# Examining an antibody interface with arginine succinyltransferase

The target is arginine succinyltransferase from Gammaproteobacteria: MRAIRKSRLVEVAEGQPAQGDFPACLVANENYHHFRVVLARTDPATERLILTAAQLDALKCHAGDRVRLVRLCAEEKTA

The starting antibody Fv, numbered sequentially along each chain: VH: EVQLQESGAELMKPGASVKISCKATGYTFTSHFMEWIKQRPGHSLEWIGEIDPEDGNAYYNEKVKGKVTFTADASSNTAYMQLSSLTSEDSAVYYCARGWDNFAYWGQGTTLTVSS VL: DIELTQSPATLSVTPGDSVSLSCRASQSVESYLHWYQQKSHESPRLLIKYINALESGIPSRFSGSGSGTDFTLSINSVETEDFGVYFCQQSYSDPATFGGGTKLDIK

Modelled complex:
């Protein structure tokens, strides 16, 4: 697994993603033996993560489950 | 409803230590990072750092390294910031906030006064 | 650290005026730019996240625009409750940083 800079657990719900210039985040299931990851554009601080039906199926998750939301930050390069 | 309640104002002498608390209600405490932000009179806001209450990992602004320690107690839904070796430069309002990228919920602020 | 420069430092307006507040970053912050309002003796209040996404409960007279390094907060038809200090904040890279603020005074 690649290095995860910062992550948190969040409850998911099914729906349409919020409109806006939200960042891409990684979303991982919490099944240690069958690890699955999707991309989602969301506010990383969201109270509840809205995923499409296709994203939920790819994660083998359903509404009410918790998933790991990974904030992707650009590394600051020292000049 | 999300609420962050900070501990009361503090009057301290130089060289002392102080511990400011932030009690969280209205959400799952371990599901969100807690941020700490300083505001000196006449200055802008300064991000001090954050703690992940799930695992207790803290991340600090390099400018405050060695000055500040974050802890979190999931059993009481309370985050703490300890400031050590206080100087007059530490006199400020200190906020806890919930967020990561942006800060939607703020405590009421804790005024710290360090005077000799 | 990424510096955010806000201008003007102070802006005096009459209710009903429309205003624009500027925030410029020392390097690209992509879309990781947020706006806050702080009234006297109060905690900051999140207005806009990710350039242009209005936070729940914020009046539609507030809007945001820009990209990369240059960002604008606009208030269409300022109301008396809008006076206070406005801050921009970036979350593109650690440490998170805030601009110096723009004070909006009622003339």
């Amino acid at each position: 697994m690649r290095a995860i800079r910062k992550s948190r657990l969040v409850e998911v719900a099914e729906g349409q993603p919020a409109q806006g210039d939200f960042p891409a985040c990684l979303v991982a299931n919490e099944n240690y033996h069958h690890f699955r990851v999707v991309l989602a554009r969301t506010d990383p601080a969201t109270e509840r993560l809205i995923l499409t039906a296709a994203q939920l199926d790819a994660l083998k998750c359903h509404a009410g489950d918790r998933v790991r939301l990974v904030r992707l930050c650009a590394e600051e390069k020292t000049a | 409803e999300v609420q962050l309640q900070e501990s009361g104002a503090e009057l301290m002498k130089p060289g002392a230590s102080v511990k400011i608390s932030c009690k969280a209600t209205g959400y799952t405490f371990t599901s969100h990072f807690m941020e700490w932000i300083k505001q000196r009179p006449g200055h802008s806001l300064e991000w001090i750092g954050e703690i992940d209450p799930e695992d207790g990992n803290a991340y600090y602004n390099e400018k405050v390294k060695g000055k500040v320690t974050f802890t979190a107690d999931a059993s009481s839904n309370t985050a703490y910031m300890q400031l050590s070796s206080l100087t007059s430069e530490d006199s400020a309002v200190y906020y806890c906030a919930r967020g990561w990228d942006n800060f939607a919920y703020w405590g009421q602020g804790t005024t710290l006064t360090v005077s000799s | 650290d990424i510096e955010l420069t806000q201008s003007p430092a102070t802006l005096s307006v009459t209710p009903g005026d429309s205003v624009s507040l500027s925030c410029r970053a020392s390097q690209s912050v992509e879309s990781y730019l947020h706006w806050y309002q702080q009234k006297s003796h109060e905690s900051p209040r999140l207005l806009i996240k990710y350039i242009n996404a209005l936070e729940s409960g914020i009046p539609s007279r507030f809007s945001g625009s820009g990209s990369g390094t240059d960002f604008t907060l606009s208030i269409n038809s300022v109301e008396t409750e809008d006076f206070g200090v406005y801050f921009c904040q970036q979350s593109y890279s650690d440490p998170a940083t805030f601009g110096g603020g723009t004070k909006l005074d009622i003339k």

Every structure and outcome here comes from computational prediction rather than measurement.

## CDR-H3 and the light-chain tyrosines

Does VH Asp101Arg + VL Tyr50Phe weaken the interaction? Yes, it is predicted to weaken it greatly. Originally, VH Asp101 forms a salt bridge with target Arg71, and VL Tyr50 hydrogen-bonds to target Asp43. The variant cannot be placed reliably on the target. Setting arginine against arginine and removing the tyrosine hydroxyl could both contribute.

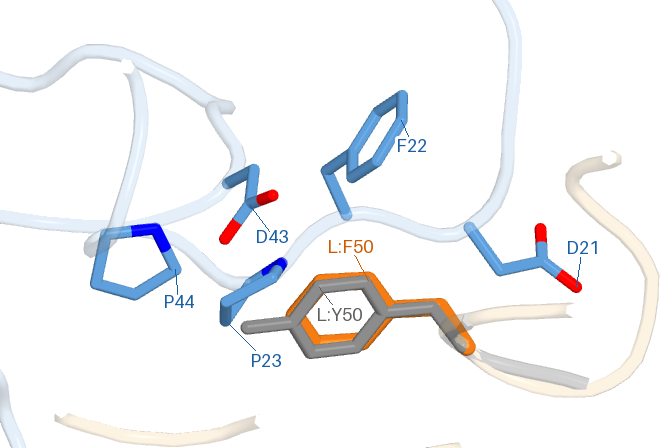
VL Tyr50Phe laid onto the earlier pose, with the old side chain gray, the new one orange, and target residues including Phe22, Pro23 and Asp43 blue. Throughout, dashed lines are the polar contacts of just the one model drawn; the discussion ignores those that don't recur across predictions.

How does VL Tyr92Phe change binding? It leaves predicted binding about as is. Either ring rests against target Ala74, so the hydroxyl seems dispensable. The starting sequence remains the working design.

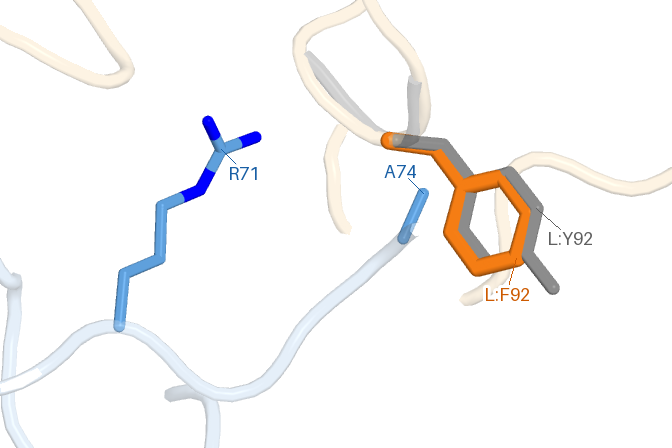
VL Tyr92Phe with target Arg71 and Ala74.

True or false: with VH Phe33Tyr, the antibody binds less well? False; it is expected to bind about as well. The ring still lies against target Lys6. Hydrogen bonds appear from the new hydroxyl to the target's Ser7 backbone and from the VH Trp100 backbone to target Arg71, but bring no evident benefit, and phenylalanine stays.

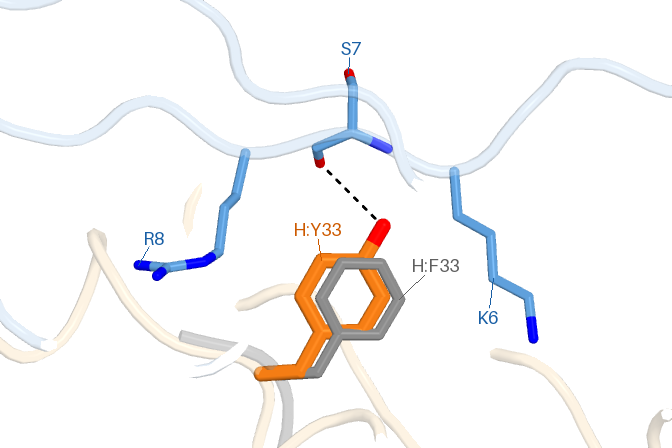
VH Phe33Tyr with target Lys6, Ser7 and Arg8.

If we swap in VH Asn102Glu, does the antibody hold on any differently? Not really, by prediction. A hydrogen bond to target Asp43 gives way to two negative charges close together. That looks unfavorable, and the contacts do not explain why it is tolerated. The working design keeps asparagine.

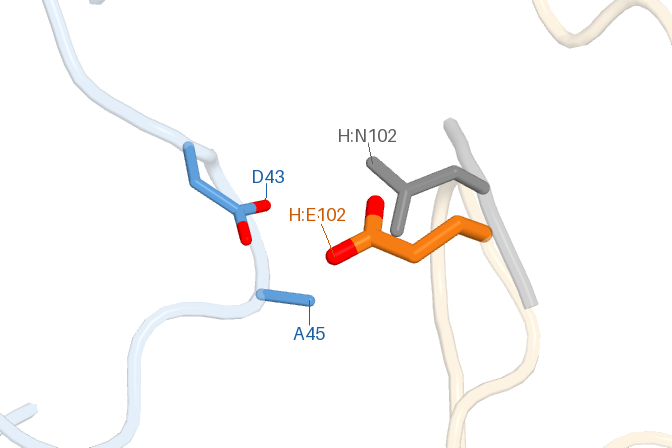
VH Asn102Glu with target Asp43 and Ala45.

Does VH Arg98Leu + VH Asp101Ser weaken the interaction? Yes, the computed interaction is far weaker. VH Arg98 normally pairs with target Glu47, and VH Asp101 with target Arg71. Neither replacement is charged, so losing both salt bridges is a plausible cause, although no dependable bound structure emerges to show it.

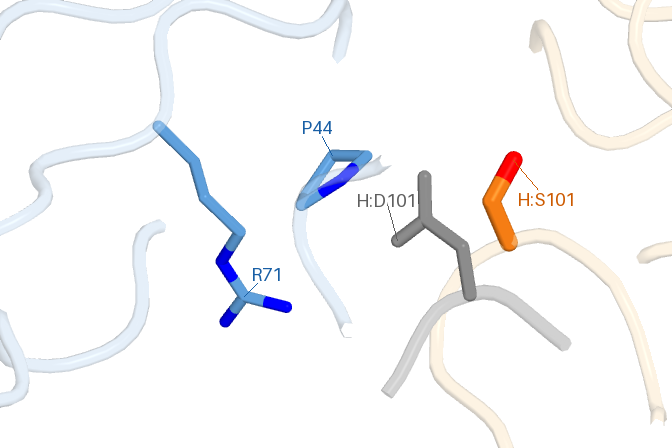
VH Asp101Ser with target Pro44 and Arg71.

## CDR-H1 and CDR-L3

What does VH Ser31Glu + VL Tyr92Trp do to binding? It boosts predicted binding greatly. VH Glu31 keeps the backbone hydrogen bond to target Arg8, while its longer, acidic side chain reaches target Arg66 to form a salt bridge. VL Trp92 spreads its contact from target Ala74 onto Cys73 and adds a hydrogen bond between its backbone and that of Ala74. Either substitution or both could supply the gain, and both enter the working design.

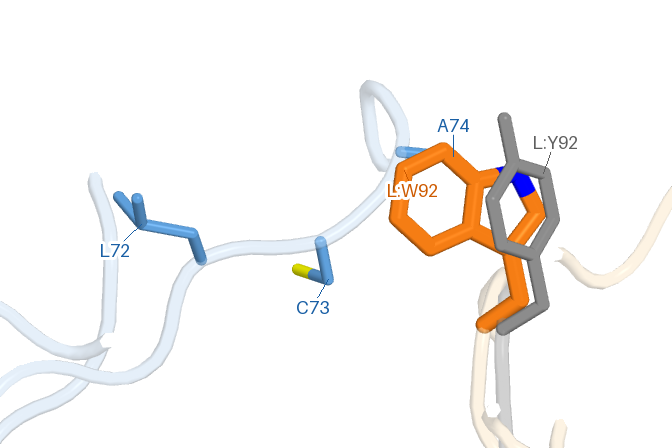
VL Tyr92Trp with target Leu72, Cys73 and Ala74.

True or false: VH Phe33Val + VL Ser93Arg binds less well than this working design? True; modelled binding is much poorer. Where VH Phe33 lay against target Lys6, valine meets target Arg5, and the antibody shifts. VH Asp52 gains a salt bridge to target Arg5, but VH Glu50 loses its own to target Lys6. VL position 93 only grazes the target with either residue. The missing ring may drive the slip, though this pair cannot establish that.

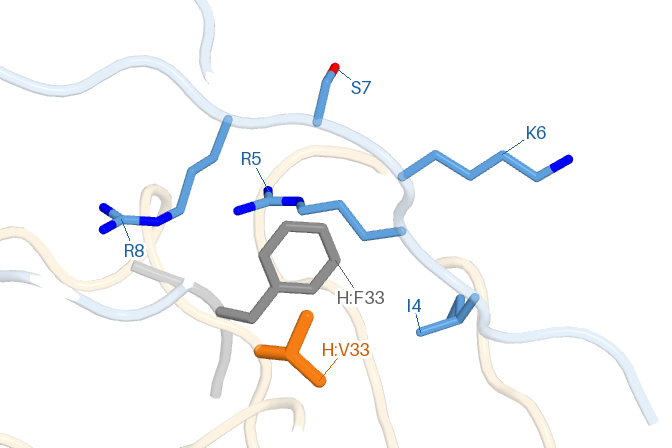
VH Phe33Val with the target stretch from Ile4 to Arg8.

If we swap in VH Phe33Arg + VH Arg98Gly, does the hold change? Yes, much of the predicted hold is lost. VH Arg33 leaves target Lys6 to hydrogen-bond with the backbone of target Ile4 and Arg5, while glycine offers target Glu47 no partner. The salt bridges from VH Glu31 to target Arg66 and VH Glu50 to target Lys6 also disappear, apparently outweighing the new contacts.

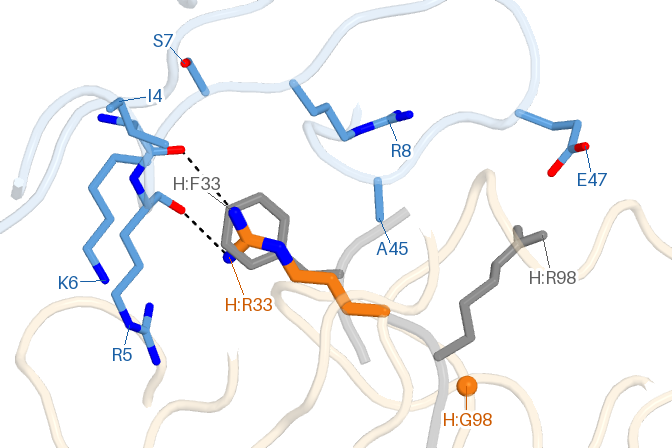
VH Phe33Arg + VH Arg98Gly with target residues including Ile4, Arg5, Lys6 and Glu47.

## CDR-H2 and the charges of CDR-H3

Does VH Glu54Gln + VH Tyr59Trp weaken the interaction? Yes, severely, according to the prediction. VH Glu54 touches target Leu9 and pairs with target Arg68, whereas neutral glutamine hardly reaches either. VH Trp59 meets target Lys6 as tyrosine did, and elsewhere VL Asp94 loses a salt bridge to target Arg71. Lost charge pairing is a reasonable explanation, but the bulkier ring may share the blame.

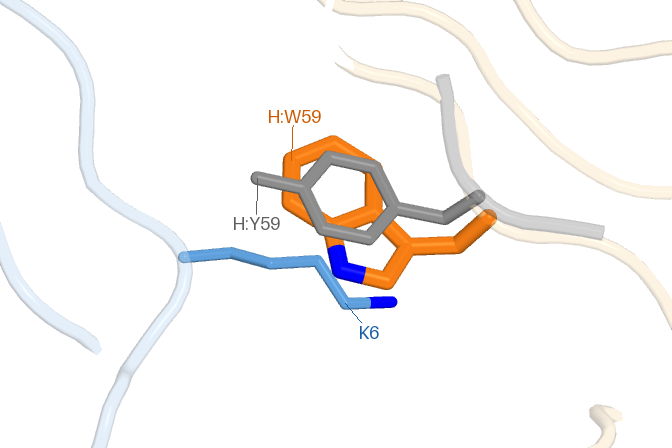
VH Tyr59Trp with target Lys6.

How does VH Asp101Tyr alter binding? It sharply erodes computed binding. Tyrosine still contacts target Pro44 and Arg71, but cannot make aspartate's salt bridge to the latter. The antibody shifts, engaging target Arg5 and losing the bonds from VH Glu31 to target Arg8 and Arg66. This lone substitution suggests that the negative charge anchors the pose, consistent with the paired variants that put arginine or serine here.

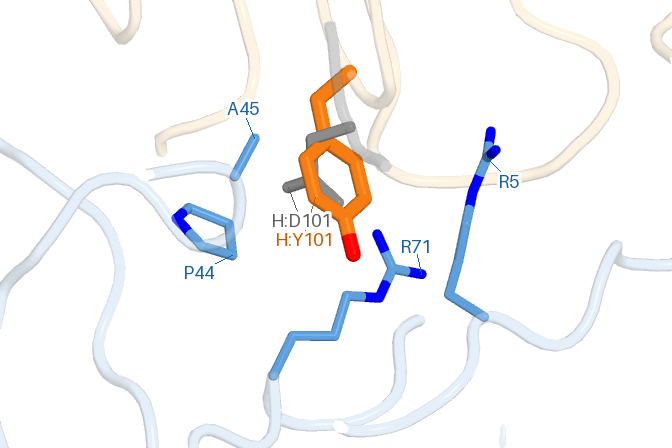
VH Asp101Tyr with target Arg5, Pro44, Ala45 and Arg71.

True or false: VH Arg98Tyr + VL Ser31Arg binds less well than the working design? True; it is predicted to bind far less well. VL Arg31 forms a salt bridge with target Asp21, which serine only brushed. However, VH Tyr98 reduces the salt bridge with target Glu47 to a hydrogen bond, and CDR-H1 loses contacts with target Lys6, Arg8 and Glu47. The new charge pair seems unable to offset those losses.

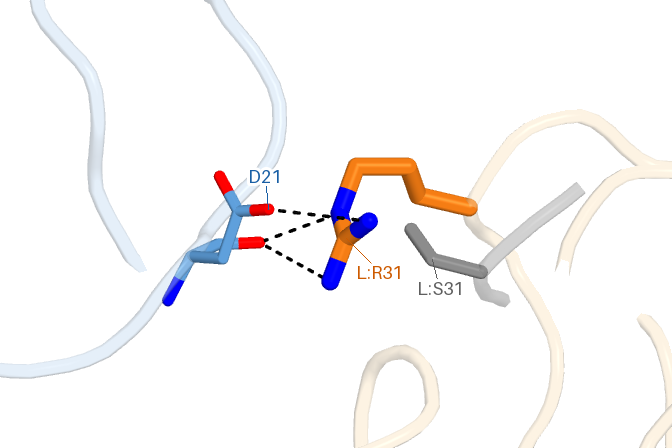
VL Ser31Arg with target Asp21.

## CDR-L2

If we swap in VL Tyr50His, does the antibody hold on any differently? Yes, it is predicted to hold on far better, and histidine joins the working design. The smaller ring keeps contact with target Phe22, Pro23 and Pro44, but gives up target Asp43, hydrogen bond included. Elsewhere, VH Glu31 now touches target Leu9 and VH Trp100 touches target Val70, suggesting a better overall fit. The contacts explain this only partly, since VH Asp101 also nears the like-charged target Asp43, VH His32 leaves target Glu47, and VL Asp94 loses its bridge to target Arg71.

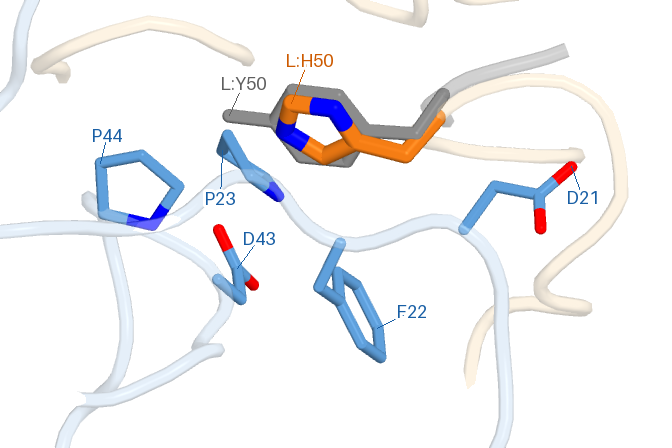
VL Tyr50His with target Phe22, Pro23, Asp43 and Pro44.

Does VL His50Asp weaken the interaction? Yes, the modelled interaction is much weaker. Aspartate retains target Phe22 and Pro23, but loses Pro44 and brings a negative charge close to target Asp43. VL Lys49 also comes away from target Phe22. Being smaller than tyrosine is evidently not enough; repulsion and the absence of a ring probably both matter.

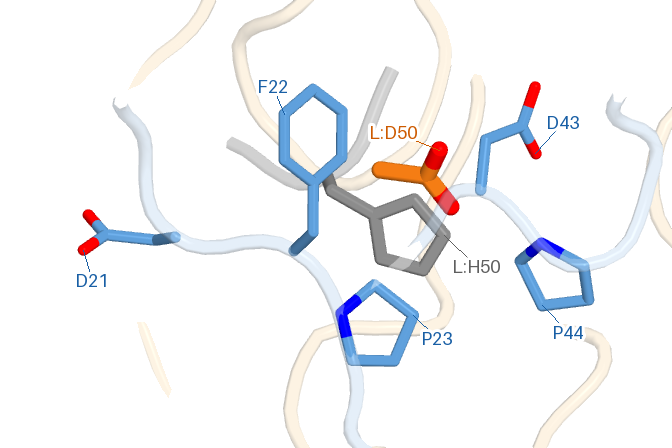
VL His50Asp with target Phe22, Pro23, Asp43 and Pro44.

## The heavy chain around target Lys6 and Leu9

What does VH Tyr59Arg do to binding? It erodes predicted binding. Tyrosine lies against target Lys6, while arginine only skims target Arg5. An aromatic ring can cradle lysine's long side chain, whereas another positive charge is presumably a poor neighbor.

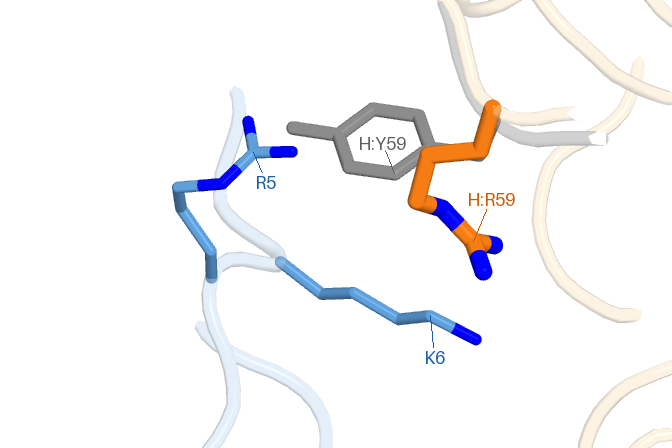
VH Tyr59Arg with target Arg5 and Lys6.

True or false: with VH Phe33Arg + VH Asn102Gly, the antibody binds less well? True; expected binding falls steeply. The variant removes the ring beside target Lys6 and the amide that hydrogen-bonds to target Asp43. Its placement is too uncertain to read new contacts, but the result echoes the other paired variants that take the ring from VH position 33.

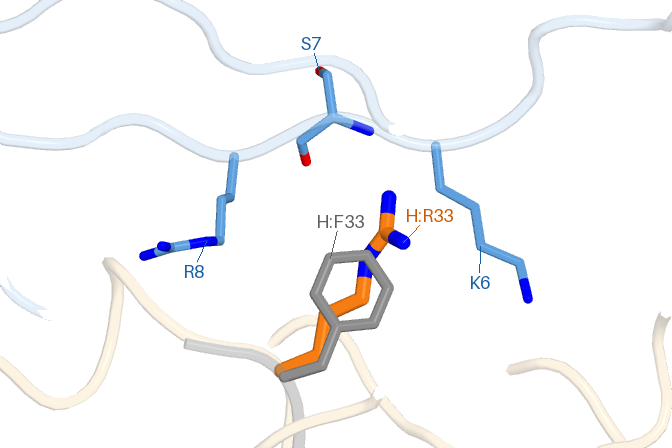
VH Phe33Arg laid onto the earlier pose, with target Lys6, Ser7 and Arg8.

If we swap in VH Glu54Tyr, does the hold change? Yes, the predicted hold loosens. Tyrosine preserves contact with target Leu9 but forfeits the salt bridge to target Arg68, and VH Glu31 slips off target Leu9. Like the glutamine variant, this points to a need for negative charge here.

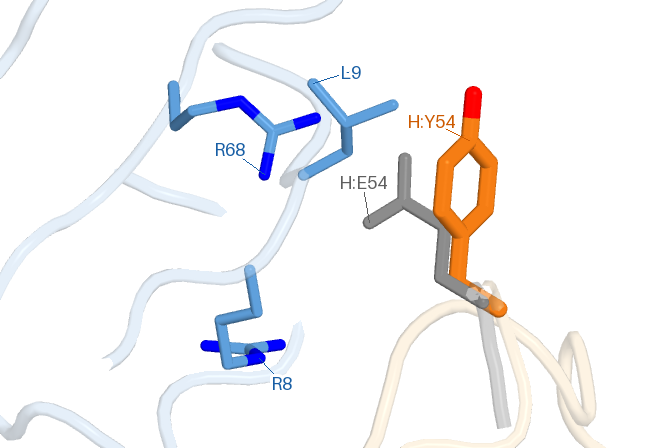
VH Glu54Tyr with target Arg8, Leu9 and Arg68.

## The whole interface

The best design carries VH Ser31Glu + VL Tyr50His + VL Tyr92Trp. It has a confidently modelled interface and is predicted to bind far better than the starting antibody.

Its sequence: VH: EVQLQESGAELMKPGASVKISCKATGYTFTEHFMEWIKQRPGHSLEWIGEIDPEDGNAYYNEKVKGKVTFTADASSNTAYMQLSSLTSEDSAVYYCARGWDNFAYWGQGTTLTVSS VL: DIELTQSPATLSVTPGDSVSLSCRASQSVESYLHWYQQKSHESPRLLIKHINALESGIPSRFSGSGSGTDFTLSINSVETEDFGVYFCQQSWSDPATFGGGTKLDIK

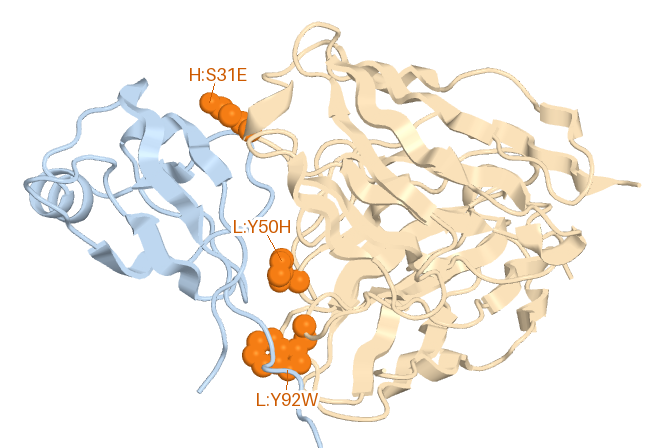
The final complex, with the target pale blue, the antibody pale orange and the side chains that differ from the start as orange spheres.

What does this target want from a binder? The predictions favor matched charges: acids at VH 101 and VH 54 facing target Arg71 and Arg68 and, on evidence from paired substitutions only, glutamate at VH 31 facing target Arg66 and arginine at VH 98 facing target Glu47.

They also favor rings: phenylalanine or tyrosine at VH 33 and tyrosine at VH 59 around target Lys6, and histidine at VL 50 against target Phe22, Pro23 and Pro44. Tryptophan at VL 92 suits target Cys73 and Ala74, though its benefit cannot be separated from that of VH Glu31.

They disfavor an acid at VL 50, arginine in place of the rings around target Lys6, and neutralizing the charges at VH 54, 98 or 101, even when the replacement still touches the target.